# Antibody Fv design against a Triparma heme-binding protein

Target, a heme-binding protein from Triparma (possibly one domain of it): MPKSIKTLTLAEAEQISAKIEDEASSRSLLMCFTIVDCGGREVLSKRMDGAKFTSVSIARNKALTSSGHMKPTSVLGTAGNRSIELSNNQMFSVVGGGRPICFEGEVVGAVGISGGTPAEDDEIARNAIGSVFPQSKL

Starting Fv, numbered sequentially along each chain: VH: QVQLVQSGGGLVKPGGSLRLSCAASGFTISNSHMSWIRQAPGKGLEWVSDIDLLYDDKEYADFVKGRLTISRDNVKNSMYLHMNSLRVEDTAVYYCARSHAHKVVWGQGTLVTVSA VL: EIVMTQSPGTLSLSPGETATLSCRASQMLKNNFFAWYQQRRGQAPRLLIYGASKRATDTPDRFRGSGSGTDFILTISRLEPEDFAVYYCQYIQVDSSTFGQGTKLEIK

The predicted pose of the binder on its target:
């Protein structure tokens, strides 16, 4: 029998997007970000005015990587990751700024952000996801 | 059945150290939000620290930053609170808790007493 | 910094009566991050209400949560002896969690 899976909705992605923009603006950062569903399919992608257009592909790669590996891209950035990059047809990014979206113990999507340092990108992704999906927290 | 069993408390002098343990059974600690919450004698609940086991993010209350460290051991299916530079005001019962799908499971609590 | 203030501090009632417990926040809160806990003497806390109004598993129907914004209410109808306990409100943020100071519900 086919399995039912939970996946991110557009409405949830829009809430996460709004928080990313607020966080980026408060830090004077110009960002690109992509939000994907549980299958890595793009739900939403934005480039803030003035953000580098080359950051669009970087953000998409971070989102795709996090959705597929179910881990933050900052955790995947180790010396052994070159072989993963070769096997993923260069769609893979192991630089911080990609994070899975978790609901009730399941990954329902992912966020990828580019435009700050890897640490800034990762923190903004974390804050934005947490502002919408707190239900598994105490 | 889902259960958290705590150990590692006791009496310690100011400036001392302890490690609190929280062993899980009936579930793996992956993908669960785990927390430490304390309660001084006769007082209310006070959040101490969180670990998100999916993201490995750790958060600490301001009053414990730099002194307490949360960690986990997935092989032993256990969470720890490493407590250093303890003060008299850290005297409390410390609870570990797991939140998943709007259900919260609590450990039995561990008393930490900091006294000269 | 979010401050949550519960009132009254102590509420003295008899079994069968209705208790109304209040939690007021220093700023607007989102309902889905708000919870109520019960702690009976000598026991660990227990989740009663999540999402401001949804009963947790094993929470009796007589417990009802309501409110939004800065004002949240826990109503306990037909008090049973086991309901005389301390009640805490809680708000969850991405990097922290805040409890109110508690309301003690005691038998008159």
């Amino acid at each position: 029998m086919p399995k039912s899976i939970k996946t991110l909705t557009l409405a949830e992605a829009e809430q996460i997007s709004a928080k990313i923009e607020d966080e980026a603006s408060s830090r004077s950062l110009l960002m690109c970000f992509t939000i994907v569903d549980c299958g890595g399919r793009e739900v939403l992608s934005k480039r803030m005015d003035g953000a580098k257009f080359t950051s669009v592909s970087i953000a998409r790669n971070k989102a795709l990587t996090s959705s597929g590996h179910m881990k933050p891209t900052s955790v995947l950035g180790t010396a052994g990751n070159r072989s993963i990059e070769l096997s993923n047809n260069q769609m893979f990014s192991v630089v911080g700024g990609g994070r899975p979206i978790c609901f009730e113990g399941e990954v329902v999507g992912a966020v990828g952000i580019s435009g700050g340092t890897p640490a800034e990108d990762d923190e903004i992704a974390r804050n934005a996801i947490g502002s919408v999906f707190p239900q598994s927290k105490l | 059945q889902v259960q958290l069993v705590q150990s590692g408390g006791g009496l310690v002098k100011p400036g001392g150290s302890l490690r609190l343990s929280c062993a899980a059974s009936g579930f793996t600690i992956s993908n669960s939000h785990m927390s430490w919450i304390r309660q001084a004698p006769g007082k209310g609940l006070e959040w101490v620290s969180d670990i998100d086991l999916l993201y490995d993010d750790k958060e600490y209350a301001d009053f414990v930053k730099g002194r307490l460290t949360i960690s986990r051991d997935n092989v032993k299916n256990s969470m720890y609170l490493h407590m250093n530079s303890l003060r008299v005001e850290d005297t409390a019962v410390y609870y570990c808790a797991r939140s998943h799908a709007h259900k919260v499971v609590w450990g039995q609590g561990t008393l930490v007493t900091v006294s000269a | 910094e979010i401050v949550m203030t519960q009132s009254p501090g102590t509420l003295s009632l008899s079994p069968g009566e209705t208790a109304t417990l209040s939690c007021r926040a220093s700023q607007m809160l989102k309902n889905n991050f708000f919870a109520w806990y019960q702690q009976r003497r000598g026991q660990a806390p227990r989740l009663l209400i999540y999402g401001a109004s949804k009963r947790a598993t094993d929470t009796p129907d007589r417990f009802r949560g309501s409110g939004s914004g800065t004002d949240f209410i826990l109503t306990i109808s037909r008090l049973e002896p086991e309901d005389f306990a301390v009640y805490y409100c809680q708000y969850i943020q991405v990097d922290s969690s805040t409890f109110g100071q508690g309301t003690k519900l005691e038998i008159k």

All structures were modelled, and whether a mutation strengthened, weakened or maintained binding was decided by computation rather than measurement.

## Heavy-chain CDR1 and CDR2

The first variant, with serine in place of heavy Asn31, was predicted to impair binding. This CDR-H1 asparagine had made no consistent contact with the target, yet the variant could not be docked reliably. The contacts offered no explanation, and the starting design remained the parent sequence.

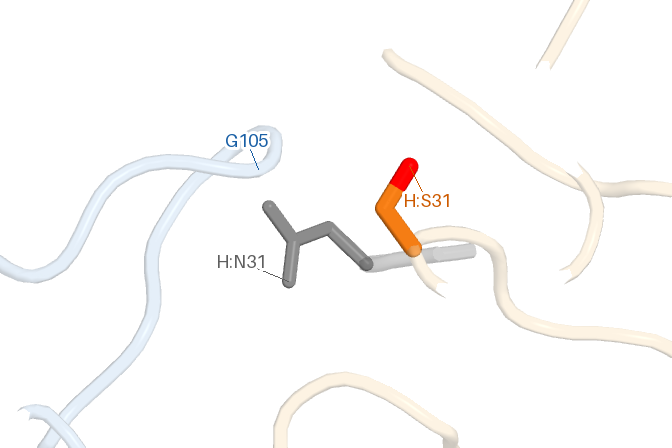
Serine in place of heavy Asn31, overlaid on the parent's pose near target Gly105, with the old side chain gray, the new one orange and the target blue. In every panel, a dashed line is a polar contact in that particular model; the discussion ignores those that don't recur across predictions.

Leucine in place of heavy Tyr55, together with tyrosine in place of light Asn32, left predicted binding essentially unchanged. Tyr55 had rested against target Pro100 and Cys102 and hydrogen-bonded to their backbone. Leucine, lacking a hydroxyl, made only nonpolar contacts, with target Pro72 and Pro100. Light Tyr32 lay against target Pro134, which asparagine had only grazed. Hydrogen bonds elsewhere were both gained and lost, so the changes may have cancelled. Neither mutation was kept.

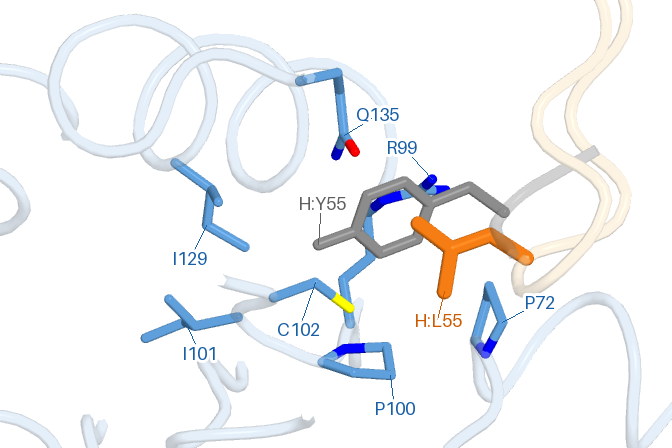
Leucine in place of heavy Tyr55, among target residues including Pro72, Pro100 and Cys102.

With tyrosine in place of heavy Asn31 and serine in place of heavy Asp57, computed binding went down. Asp57, in CDR-H2, had formed salt bridges with target Arg99 and Arg126, which a neutral serine could not reproduce. The model gave no dependable complex, and this variant alone could not separate the mutations. Both were dropped.

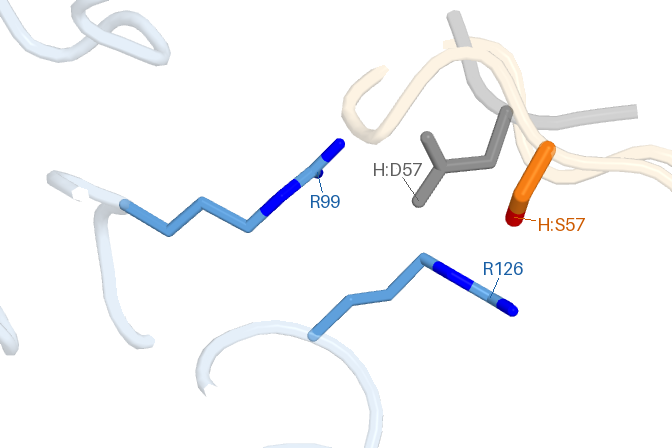
Serine in place of heavy Asp57, beside target Arg99 and Arg126.

Tyrosine in place of heavy Asp57 was predicted to be deleterious and was discarded. An aromatic ring can stack against arginine, but it carries no negative charge and needs much more room than aspartate. No convincing binding mode emerged.

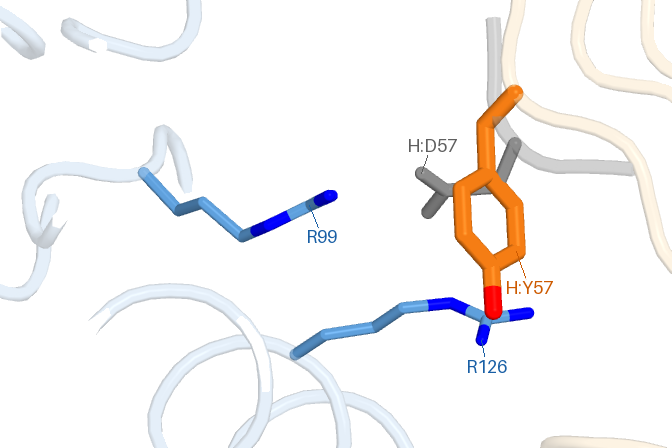
Tyrosine in place of heavy Asp57, overlaid on the parent's pose with target Arg99 and Arg126.

On its own, serine in place of heavy Asp57 was expected to reduce affinity, again leaving the docking uncertain. Since small and large neutral side chains had both fared worse, the likeliest reading was that the target's arginines needed a negative partner here. Asp57 stayed.

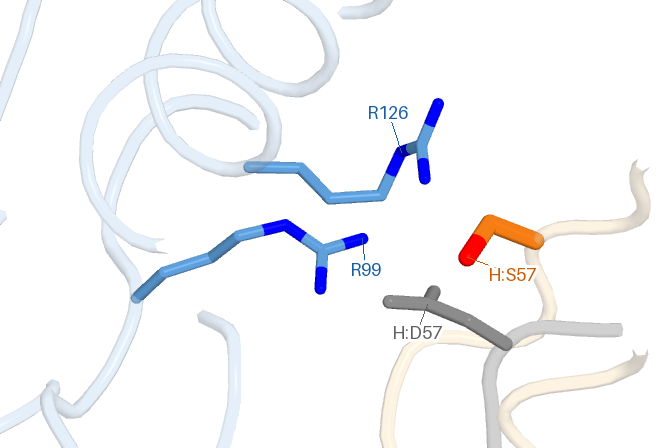
The single mutation to serine in place of heavy Asp57, with target Arg99 and Arg126.

Threonine in place of heavy His33, combined with lysine in place of heavy Leu54, improved predicted binding. Histidine had contacted target Lys137, and the smaller threonine touched Ser136 as well. Lys54 gave up leucine's contact with target Cys102 and only brushed Met70 and Lys71. Heavy Ser99 and light Gln93 gained contacts with target Lys137, and light Asn32 with Pro134, although heavy Tyr55 lost its hydrogen bond to Pro100. A closer fit around the target's C-terminal tail may have been responsible, but neither mutation could be credited alone. This variant became the parent sequence.

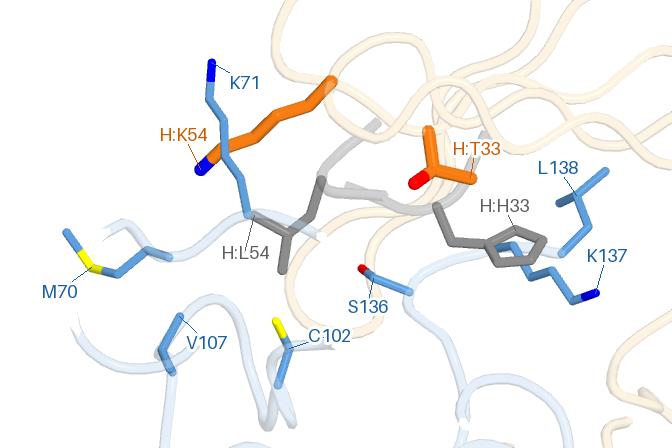
Threonine in place of heavy His33 and lysine in place of heavy Leu54, with target residues including Met70, Lys71, Cys102, Ser136 and Lys137.

## CDR-H3 and CDR-L1

Computed binding fell sharply with threonine in place of heavy Val104. The CDR-H3 valine had been part of a largely nonpolar pocket holding Leu138, the last residue of the target sequence. Threonine has nearly the same shape but swaps a methyl for a hydroxyl, which was probably ill suited to a leucine neighbour. The complex could not be modelled with any certainty, and valine was retained.

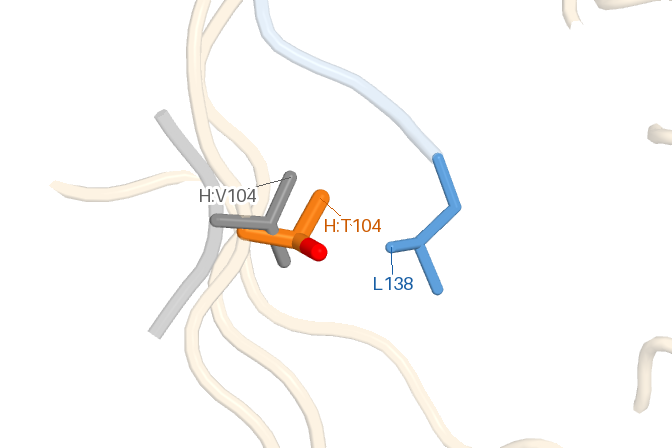
Threonine in place of heavy Val104, next to target Leu138.

Asparagine in place of heavy Ala101 and threonine in place of light Lys30 were together predicted to impair binding severely. Ala101 had only skimmed target Ser136, while Lys30 had hydrogen-bonded to the backbone of target Ser131. Threonine may have been too short to reach, or asparagine may have crowded CDR-H3. Without a trustworthy structure the cause stayed open, and neither was carried forward.

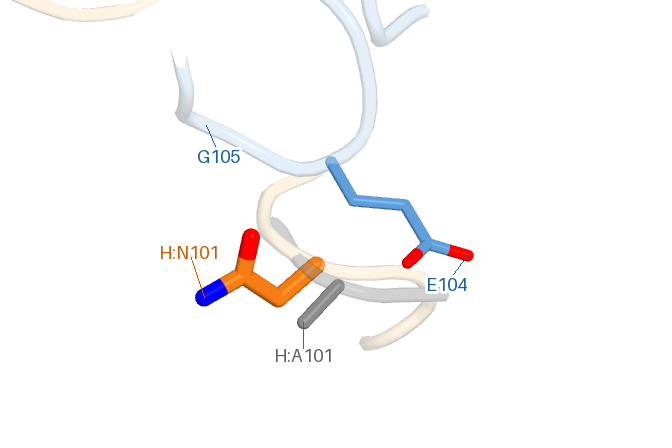
Asparagine in place of heavy Ala101, near target Glu104 and Gly105.

Tyrosine in place of light Phe33 was expected to reduce affinity greatly. The CDR-L1 phenylalanine had lain against target Ser131, Phe133 and Pro134, where a helix runs into the tail. The variant found no well-defined position on the target, suggesting that the added hydroxyl lacked either room or a polar partner. The parent sequence was kept.

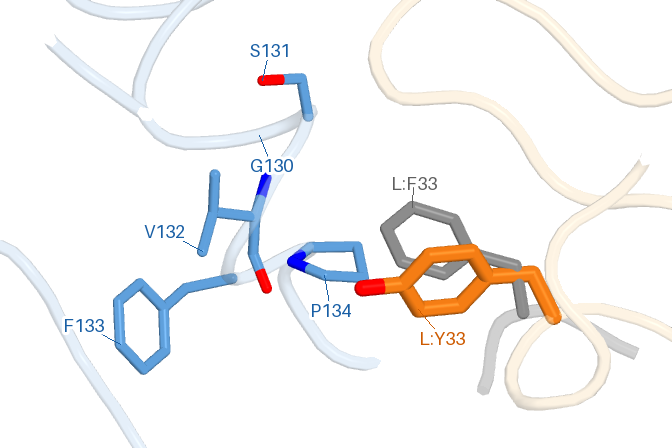
Tyrosine in place of light Phe33, alongside target Gly130 through Pro134.

## CDR-L3 and CDR-H2

Predicted binding was reduced by arginine in place of heavy Tyr55 with proline in place of light Val94. Tyrosine had contacted target Pro72, Pro100 and Cys102, whereas arginine retained only Cys102. Proline preserved valine's contacts with target Arg126, Asn127 and Gly130, and the backbone hydrogen bond to Lys137. Elsewhere, light Asn32 left target Pro134, and light Asp95 came close to the like-charged target Glu123. Lost packing and repulsion could both have contributed, and the pair was set aside.

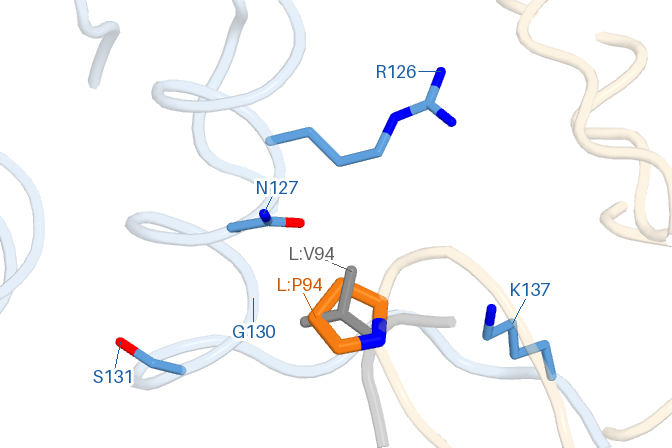
Proline in place of light Val94, with target Arg126, Asn127, Gly130, Ser131 and Lys137.

Glutamate in place of light Asp95 was predicted to be beneficial. Aspartate had made only glancing contact with target Lys137, and glutamate was similarly peripheral, near Asn127 and Lys137. The backbone of light Ser96 gained a hydrogen bond to target Lys137, while light Val94 lost contact with Asn127. With the charge conserved, the benefit may have come indirectly, through a small adjustment of CDR-L3. The mutation joined the parent sequence.

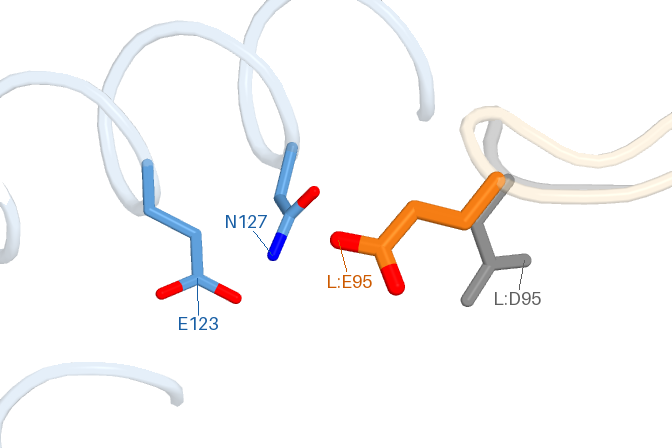
Glutamate in place of light Asp95, near target Glu123 and Asn127.

With serine in place of heavy Tyr55, computed binding went up substantially. Tyrosine had been touching target Pro72 and Pro100, and serine kept only Pro72. The gains appeared elsewhere: heavy His102 settled against target Glu104 and hydrogen-bonded to it, and light Phe33 reached target Val132. Heavy Glu59 lost some packing against target Arg126 but kept its salt bridge. Removing bulk may have let the Fv seat itself better, which would fit the lack of gain in the variants carrying the larger leucine or arginine. Ser55 was adopted into the parent sequence.

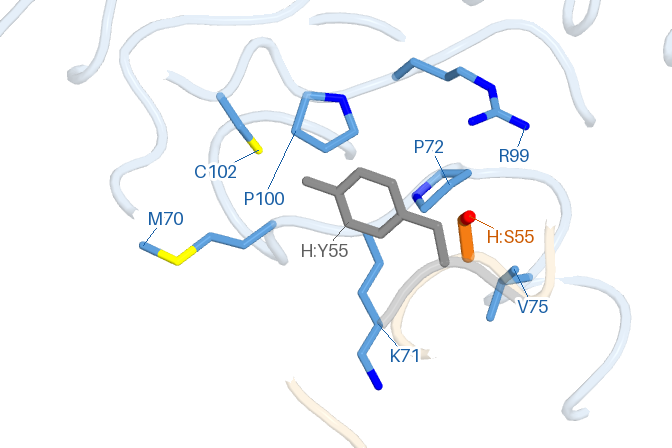
Serine in place of heavy Tyr55, among target residues including Pro72, Pro100 and Cys102.

## Around target Ser136, Lys137 and Leu138

Valine in place of heavy Ala97 was predicted to be strongly deleterious. Alanine had touched target Leu138, but the larger valine made no lasting target contact. Leu138 also left heavy Ser35 and met heavy His102 and light Ala35 instead. Heavy Asp50 lost its packing against target Lys137, and heavy Ser99 its hydrogen bond to Ser136. The branched side chain apparently overfilled the pocket and displaced the tail, so alanine stayed.

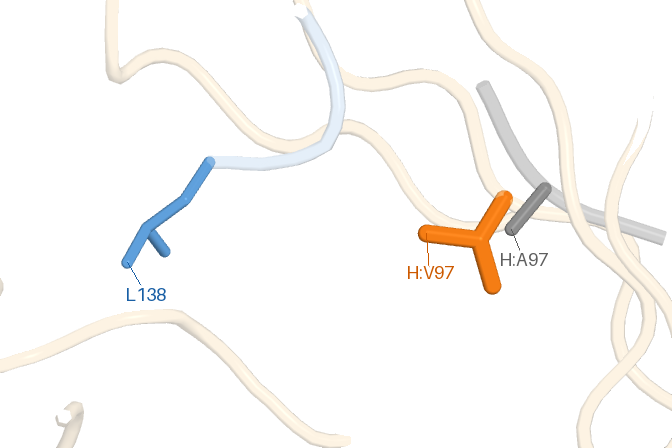
Valine in place of heavy Ala97, with target Leu138.

Tyrosine in place of heavy His100, paired with threonine in place of light Ser97, greatly reduced predicted binding. Tyrosine pressed against target Gly105, which histidine had only brushed. Threonine, however, lost serine's hydrogen bond to the backbone of target Leu138 and merely grazed Lys137. Hydrogen bonds from heavy Ser99, heavy His102 and light Ser96 also disappeared. These polar losses probably outweighed the new packing, though either mutation could have triggered them. Both were discarded.

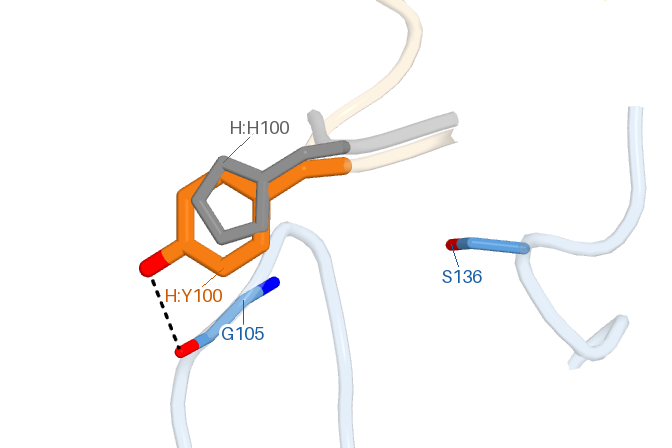
Tyrosine in place of heavy His100, near target Gly105 and Ser136.

Restoring histidine in place of heavy Thr33, along with glycine in place of light Asn32, was expected to reduce affinity markedly. Histidine touched target Ser136 and Lys137, where threonine in the parent had touched only Lys137. Yet heavy Asp50 lost its packing against that lysine, and light Ser96 its hydrogen bond to it. Glycine, having no side chain, gave up most of asparagine's contact with target Pro134. Crowding at Lys137 and a looser CDR-L1 were both plausible causes, and the parent sequence stood.

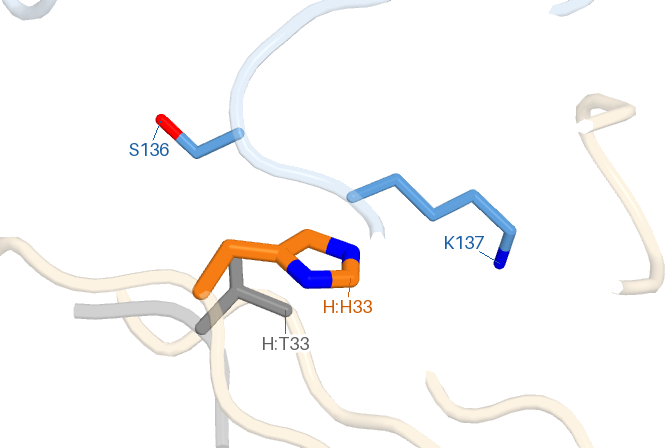
Histidine in place of heavy Thr33, beside target Ser136 and Lys137.

## The resulting complex

The best design was the variant that introduced heavy Ser55, which also carried heavy Thr33, heavy Lys54 and light Glu95. Its predicted binding was greatly improved over the start, and its interface was modelled with confidence.

Best design: VH: QVQLVQSGGGLVKPGGSLRLSCAASGFTISNSTMSWIRQAPGKGLEWVSDIDLKSDDKEYADFVKGRLTISRDNVKNSMYLHMNSLRVEDTAVYYCARSHAHKVVWGQGTLVTVSA VL: EIVMTQSPGTLSLSPGETATLSCRASQMLKNNFFAWYQQRRGQAPRLLIYGASKRATDTPDRFRGSGSGTDFILTISRLEPEDFAVYYCQYIQVESSTFGQGTKLEIK

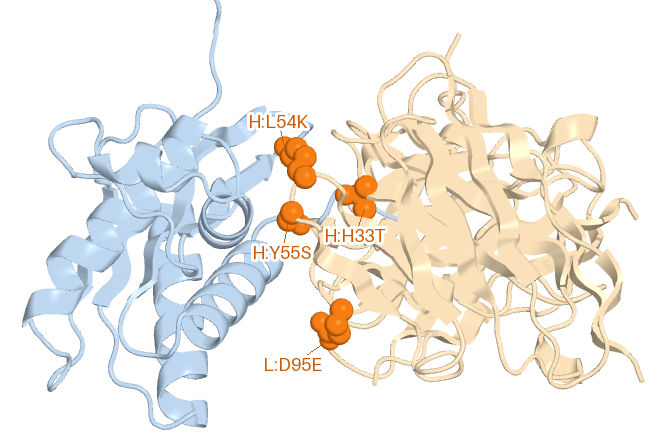
The whole final complex, with the target pale blue, the Fv pale orange and side chains that differ from the start as orange spheres.

## What the target wanted from a binder

The predictions favored a close grip on the target's tail. Target Leu138 sat among heavy Ser35, Ile37, Ala97, Val104 and Trp106, with its backbone hydrogen-bonded by light Gln90 and Ser97. This pocket preferred a small residue at heavy 97 and a nonpolar one at heavy 104. Target Lys137 paired with heavy Asp50, lay against heavy Thr33 and hydrogen-bonded to the CDR-L3 backbone. Thr33 featured in the better designs but was never tested alone.

Away from the tail, the models favored a negative charge at heavy 57 facing target Arg99 and Arg126, supported by heavy Glu59, and phenylalanine at light 33 against target Gly130 through Pro134. They also preferred a small serine at heavy 55 and glutamate over aspartate at light 95, both apparently acting through contacts made by other residues.

The changes to avoid, by these predictions, were neutralizing heavy Asp57, enlarging heavy Ala97, and adding a hydroxyl at heavy 104 or light 33. Heavy Asn31 was also best left alone, despite having no clear role at the interface.